# Reading a minibinder's interface with a Bro-N domain-containing protein

The target is a Bro-N domain-containing protein from Bacteroidales, and the sequence shown may be one domain of it. The site combines hydrophobic and charged helical surfaces with an adjoining loop.

Target sequence: MSMETTDKGTLKIRMDNECRKFVVFNPINRTVWMRKCELIELFDVYTQTIDDCIQGIIKANVFDIETVCKCDLTQRGNRIEHIPYEFSLEFIIAMAFRINSENAKLLREWFLREVLRPKGVFVQVLIGKQNYQWN

Starting 77-residue minibinder: MIRFINKLDEGDASPEVIKAAVELAKEYEDKLASVLDFFGIDDADIVIDQRIEDGIIKSKITVNGDEVFYIARPLKN

Predicted structure:
């Protein structure tokens, strides 16, 4: 709809005054949505690393793709291909566990710390999006 | 396979605090197993290394070399 505004939230890695990296997480509607170019910047890796990671997650059937990605439909021969172009928070975290970079390590550590924190706001946001229950 | 190694340095802690540390480690195990399963991670080495100092349970958790650090107190509210 032309009047609908999609604010995609923010997930970034910034540097403080002491040159320490930290995660900035500002969700909208309990998630973020990021495009591939933003993921390349977030994880600080080559495009091929991002592409391989995305395909690996899809092939493993980790998620119902329609719940965690926005896809374009493209006809290739007699088949319709779903080409993901935007990725939700759940997909991004799954990537963080599979990418070998300093930024991915920081994201994994940040996320696990939030999961283990009693009454974590991040945990509530993630649960509301995916109906996943944390104990 | 997800593998857990638990370590506990009890110090001079009372039995009640030791029990709380064991229960906290189990809570960490359950949460981590659920989270990793949700994201499709089926192979991980997790170390839960706890120390009890002055009634405070200090927990250091490592997941595949990623260090997560969390401090909790086991005592009543």
């Amino acid at each position: 709809m032309s009047m609908e505004t999609t604010d995609k939230g923010t997930l970034k890695i910034r540097m403080d005054n002491e040159c320490r990296k930290f995660v900035v997480f500002n969700p909208i509607n309990r998630t973020v949505w990021m495009r591939k170019c933003e993921l390349i910047e977030l994880f600080d890796v080559y495009t091929q690393t991002i592409d391989d990671c995305i395909q690996g997650i899809i092939k493993a059937n980790v998620f119902d793709i329609e719940t965690v990605c926005k896809c374009d439909l493209t006809q290739r021969g007699n088949r319709i291909e779903h080409i993901p172009y935007e990725f939700s928070l759940e997909f991004i975290i799954a990537m963080a566990f599979r990418i070998n970079s300093e930024n991915a390590k920081l994201l994994r550590e940040w996320f696990l710390r939030e999961v283990l924190r009693p009454k974590g706001v991040f945990v509530q946001v993630l649960i509301g999006k995916q109906n996943y229950q944390w104990n | 396979m997800i593998r857990f190694i638990n370590k506990l340095d009890e110090g001079d802690a009372s039995p009640e605090v030791i029990k709380a540390a064991v229960e906290l480690a189990k809570e960490y195990e359950d949460k981590l197993a659920s989270v990793l399963d949700f994201f499709g991670i089926d192979d991980a080495d997790i170390v839960i290394d706890q120390r009890i100092e002055d009634g405070i349970i200090k927990s250091k958790i490592t997941v595949n070399g990623d260090e997560v650090f969390y401090i909790a107190r086991p005592l009543k509210n």

All structures here are computed, and so is every verdict on whether binding rises, falls or holds; nothing is measured. Each candidate carries one binder substitution and is compared with the reference, the best design so far.

## Strand 4 and the loop after helix 1

F69K replaces a strand 4 phenylalanine that only grazes target Arg113. What does it do to affinity?

Result: It raises predicted affinity, and the candidate becomes the reference. Lys69 has no steady target contact, but the binder shifts: its Lys31 moves from target Leu116 to Tyr132, and its Ile71 reaches Leu116. The benefit is probably indirect, perhaps because lysine suits an exposed position.

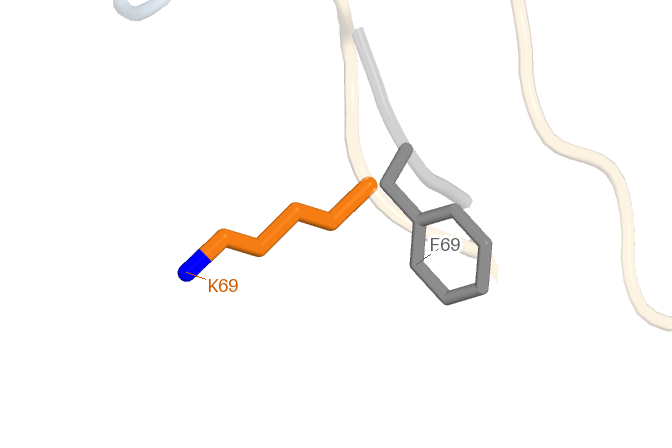
F69K, with no target residue near enough to draw; close-ups show the old side chain in gray, the new in orange and target residues in blue. In every panel, a dashed line is a polar contact in that particular model; the discussion ignores those that don't recur across predictions.

I41K puts a charge in the loop after helix 1, where Ile41 rests against target Phe97. Can it be regarded as beneficial?

Result: No, it is predicted to be inconsequential, and Ile41 stays. Lysine hardly reaches Phe97, but in the shifted pose helix 1 meets target Pro118 and Lys119, which may compensate.

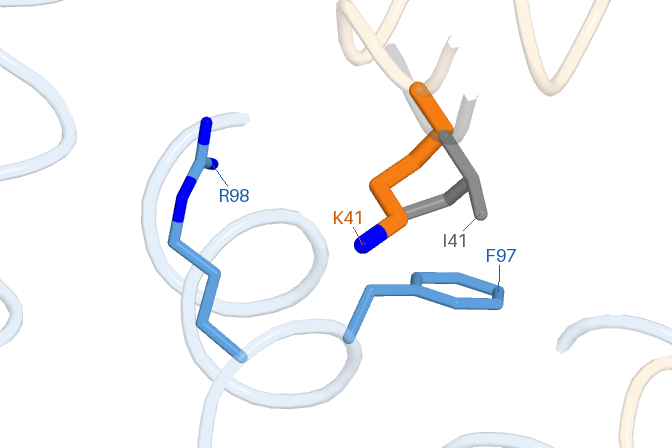
I41K beside target Phe97 and Arg98.

D66E lengthens Asp66 of strand 4, which forms salt bridges with target Lys105 and Arg108 and lies close to the like-charged Glu109. Is the change neutral?

Result: No, it is predicted to be highly detrimental and is dropped. Glutamate keeps only the Arg108 bridge, and the pose shifts. The extra methylene probably carries the charge past the spot where it can serve both partners.

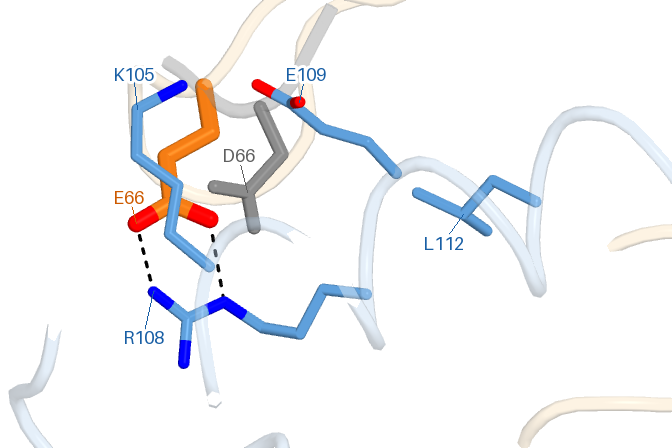
D66E with target Lys105, Arg108, Glu109 and Leu112.

V68A trims a strand 4 valine that sits against target Leu112 and Arg113. Would this candidate bind better or worse?

Result: Much worse than the reference in the prediction, so Val68 stays. Alanine still contacts both residues, but the binder moves and its Gly40 loses a backbone hydrogen bond to target Arg98. Valine likely fills the space better, and its branched shape favors a strand.

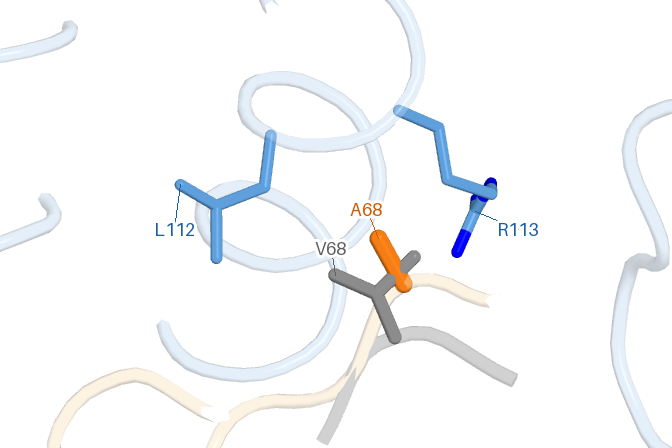
V68A near target Leu112 and Arg113, with the old binder overlaid on the new pose.

I41Y offers an aromatic ring in place of the isoleucine on target Phe97. Which binds more strongly, candidate or reference?

Result: Neither; they look equivalent in the model, and the reference stands. Tyrosine keeps the Phe97 contact in a shifted pose. With lysine also tolerated, this position seems undemanding.

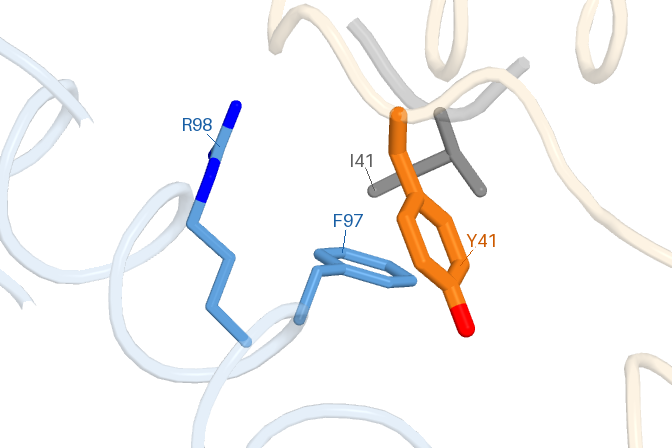
I41Y beside target Phe97 and Arg98.

E67P alters strand 4 where the backbone of Glu67 hydrogen-bonds to target Glu109. What happens to affinity?

Result: Predicted affinity falls sharply, and Glu67 is kept. Pro67 merely brushes Glu109. Proline has no amide hydrogen to donate and fits strands poorly, either of which could explain the lost bond.

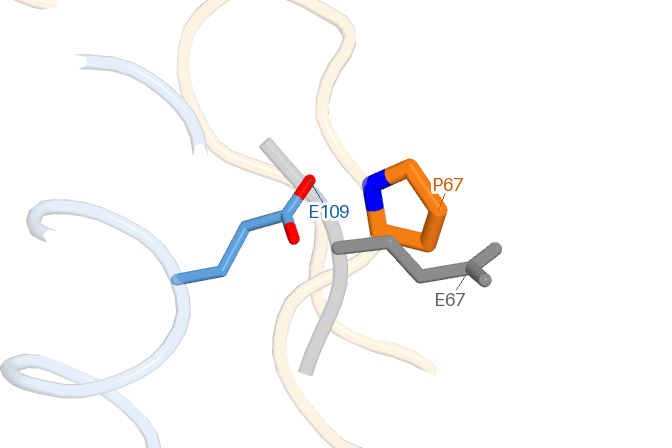
E67P next to target Glu109.

## Helix 1 and strand 4

Y28F removes the hydroxyl from a helix 1 tyrosine lying on target Leu116. Can it be regarded as beneficial?

Result: Yes, it is predicted to be beneficial, and this candidate is the new reference. Phe28 contacts both Leu116 and Pro118. As the pose shifts, binder Leu24 also reaches Pro118, and binder Glu27 hydrogen-bonds to the backbone of target Lys119. A wholly nonpolar ring may suit this patch, although similar contacts appear in the position 41 candidates without a net gain.

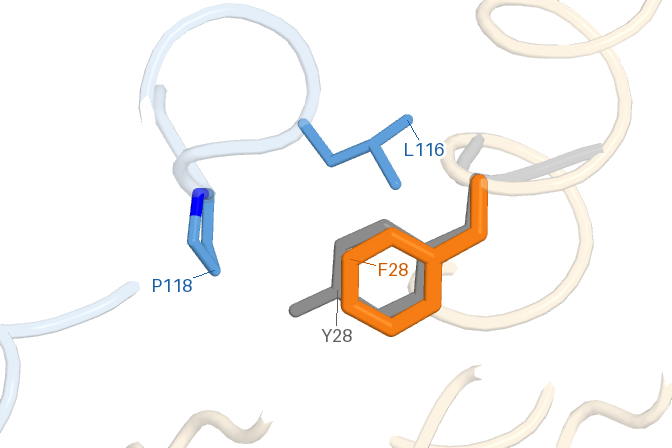
Y28F with target Leu116 and Pro118, the old binder overlaid on the new pose.

D66R reverses the charge of the aspartate that bridges target Lys105 and Arg108. Is it neutral for binding?

Result: No, it is computed to be severely detrimental and is discarded. Both bridges vanish, as do backbone hydrogen bonds to target Lys105 and Arg98. Arg66 sits near the positive Arg108, so repulsion probably replaces attraction.

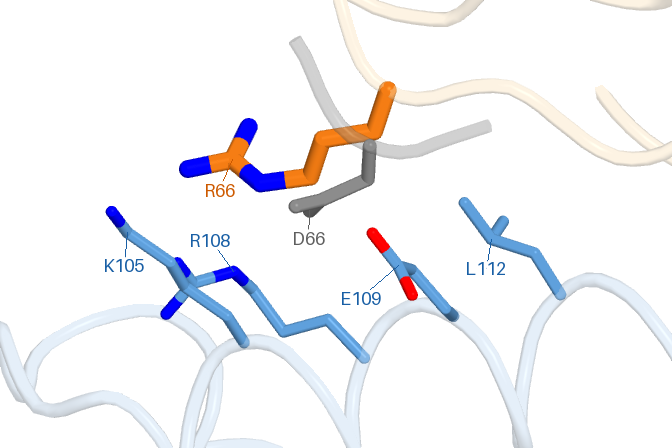
D66R with target Lys105, Arg108, Glu109 and Leu112.

Y70E replaces a strand 4 tyrosine that lies against target Arg113, Leu116, Arg117 and Pro118 and hydrogen-bonds to the backbone of Leu112, Arg113 and Arg117. Would binding be better or worse?

Result: Worse than the reference, the model predicts, so Tyr70 remains. Glutamate only skims Arg113, and helix 1 slips off Pro118. The nearby arginines apparently cannot make up for the missing ring and hydroxyl.

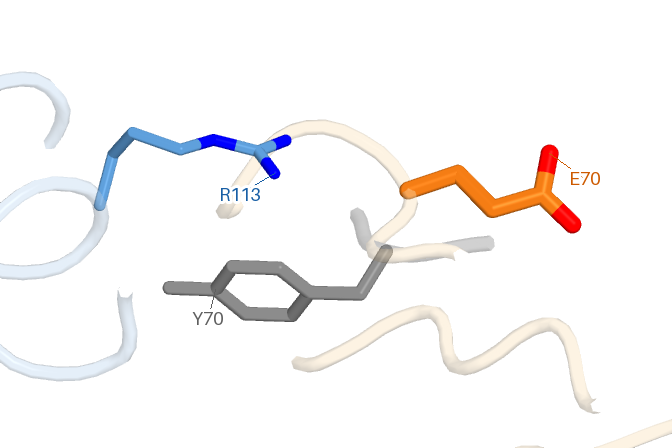
Y70E near target Arg113, with the old binder overlaid on the new pose.

## The interface rim and the target's basic patch

L75F enlarges a leucine in the binder's tail loop that contacts target Val121, Phe122 and Val123. Which version binds more strongly?

Result: Neither; the predictions are about level, and Leu75 stays. Phenylalanine makes only a glancing contact with Phe122, which suggests that the leucine's packing contributes little.

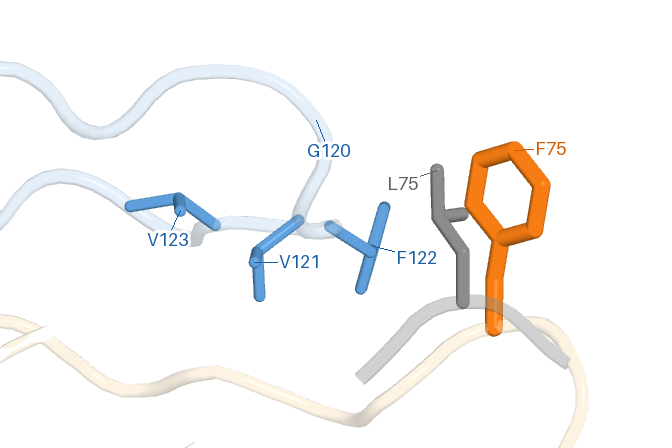
L75F alongside target Gly120 through Val123.

A20I adds bulk to helix 1 where Ala20 just reaches target Phe122. What does it do to affinity?

Result: Nothing meaningful; predicted affinity holds steady and the reference is unchanged. Isoleucine only brushes Phe122 and Val123, and is probably too distant to bury much surface.

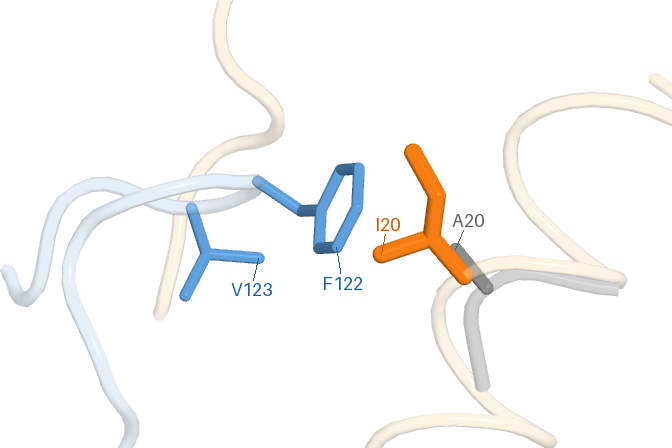
A20I near target Phe122 and Val123.

D66E is now tested in the reference containing Phe28, where Asp66 still bridges target Lys105 and Arg108. Can it be regarded as beneficial here?

Result: No, it is again predicted to be highly detrimental and is set aside. Glutamate contacts both residues but bridges only Arg108, while neighboring binder residues Gly65 and Glu67 lose their backbone hydrogen bonds to the target. Length seems to matter as well as charge.

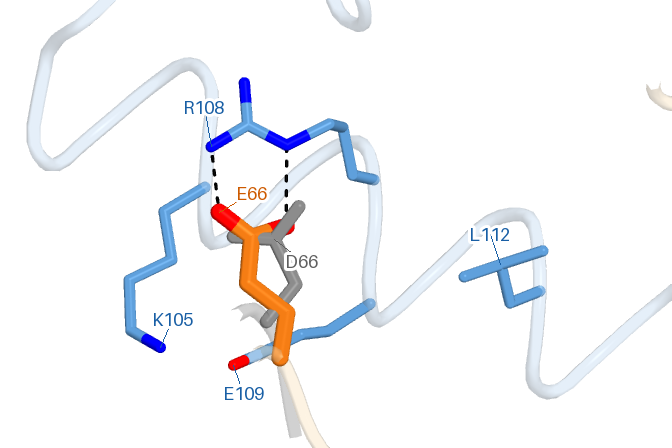
D66E with target Lys105, Arg108, Glu109 and Leu112.

S59A changes a strand 3 serine with no steady target contact. Is it neutral?

Result: Yes, neutral in the prediction, and it is not carried forward. Ala59 makes only faint contact with target Trp134, presumably too little to matter.

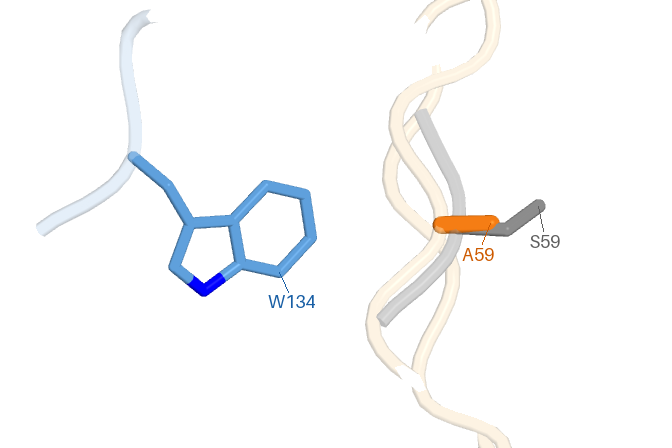
S59A near target Trp134.

## Helix 1 and the tail loop

V35P places proline within helix 1, where Val35 nestles against target Phe111 and Val115. Would the candidate bind better or worse?

Result: It is expected to bind far worse, so Val35 is retained. Proline keeps only the Val115 contact, and binder Phe39 leaves target Phe63 and Ala94 as the pose shifts. Proline probably distorts the helix, so this does not isolate the value of the valine side chain.

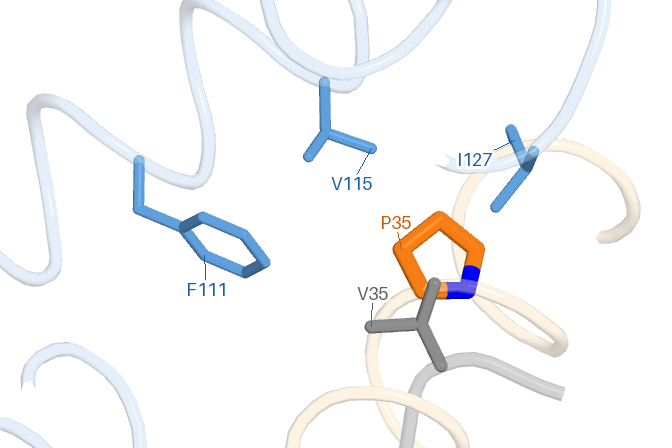
V35P with target Phe111, Val115 and Ile127.

L75V shortens the tail-loop leucine on target Val121, Phe122 and Val123. Which ranks as the stronger binder?

Result: Neither; modelled binding is much the same, and the reference stands. Val75 contacts Phe122 and Val123 and forms a backbone-to-backbone hydrogen bond with Phe122. Both smaller and larger hydrophobic residues seem acceptable here.

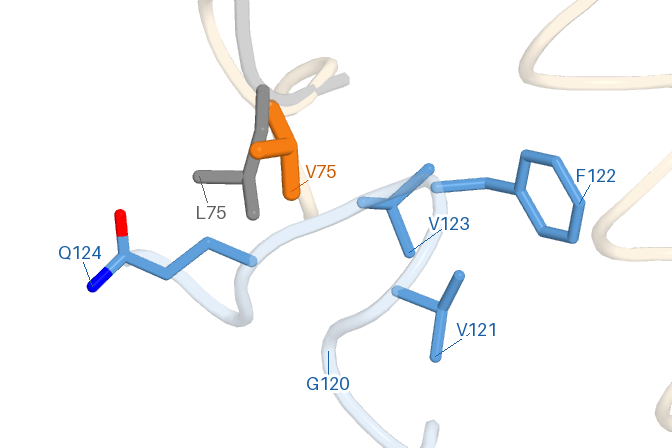
L75V alongside target Gly120 through Gln124.

L24K introduces a charge in helix 1 where Leu24 covers target Pro118. What does it do to affinity?

Result: It greatly lowers predicted affinity and is not kept. Lysine scarcely meets Pro118, the pose shifts, and binder Phe28 loses that proline too. Leu24 and Phe28 likely form a shared nonpolar surface that a charge disrupts.

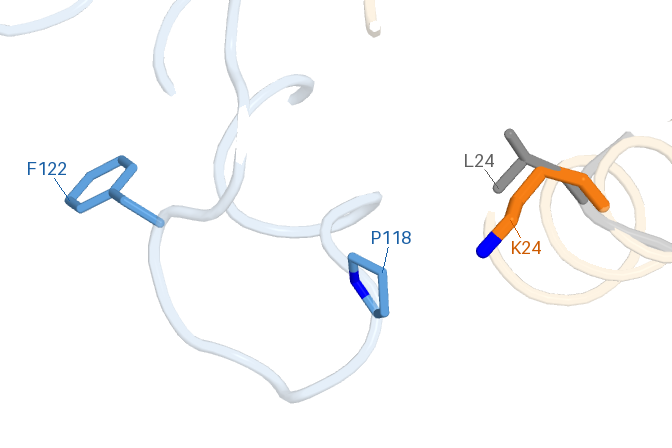
L24K with target Pro118 and Phe122.

E27K reverses the charge of the helix 1 glutamate that hydrogen-bonds to the backbone of target Lys119. Can it be regarded as beneficial?

Result: No, it is computed to be inconsequential, and Glu27 stays. Lys27 has no lasting target contact. The lost bond may be worth little because water can replace it.

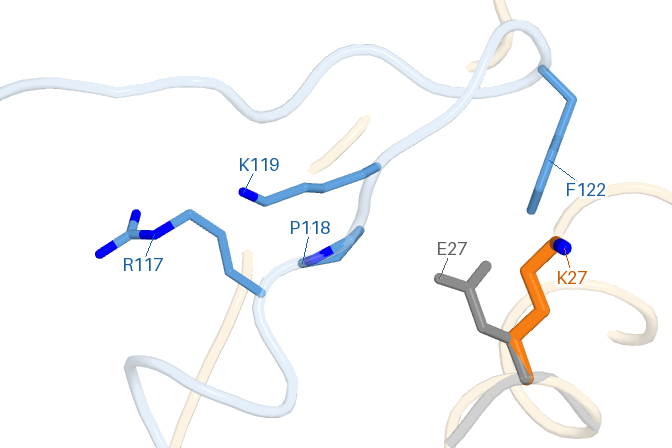
E27K near target Arg117, Pro118, Lys119 and Phe122.

R73F replaces a tail-loop arginine that lightly touches target Val121, Phe122, Val123 and Leu126. Is it neutral?

Result: Yes, predicted to be neutral, leaving the reference in place. Phe73 only grazes Val121 and Phe122, so the ring apparently finds no pocket to fill.

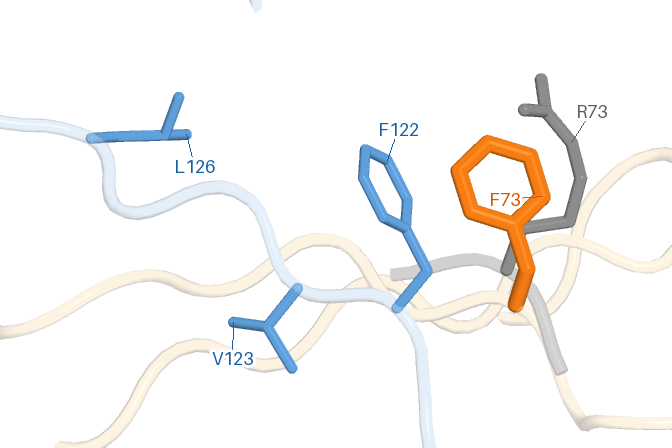
R73F near target Phe122, Val123 and Leu126.

## The whole interface

The best design combines F69K and Y28F. It is predicted to bind far better than the starting design, with a confidently modelled interface.

Final sequence: MIRFINKLDEGDASPEVIKAAVELAKEFEDKLASVLDFFGIDDADIVIDQRIEDGIIKSKITVNGDEVKYIARPLKN

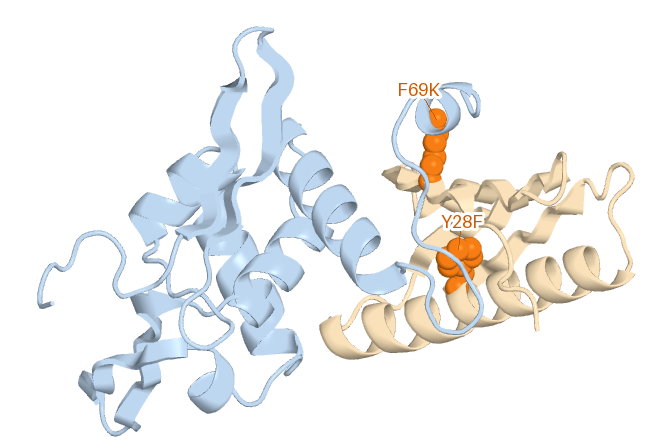
The final complex, with the target in pale blue, the binder in pale orange and the side chains that differ from the start as orange spheres.

The predictions favor a nonpolar face on an unbroken helix 1, with Leu24 and Phe28 covering target Pro118 and Leu116, and Val35 against Phe111 and Val115. Binder Phe38 and Phe39 extend this face toward target Phe63, though neither is tested.

On strand 4, they favor a short acid, Asp66, for target Lys105 and Arg108, and a backbone at position 67 free to bond with Glu109. Val68 supplies hydrophobic bulk against target Leu112 and Arg113, while Tyr70 offers both a ring and hydrogen bonds to the target backbone. At position 69, lysine is preferred to phenylalanine despite making no steady contact.

Binder positions 20, 27, 41, 59, 73 and 75 tolerate the substitutions tried, without predicted gain. The predictions argue against proline at 35 or 67, a longer or positive side chain at 66, alanine at 68, and charged replacements for Leu24 or Tyr70.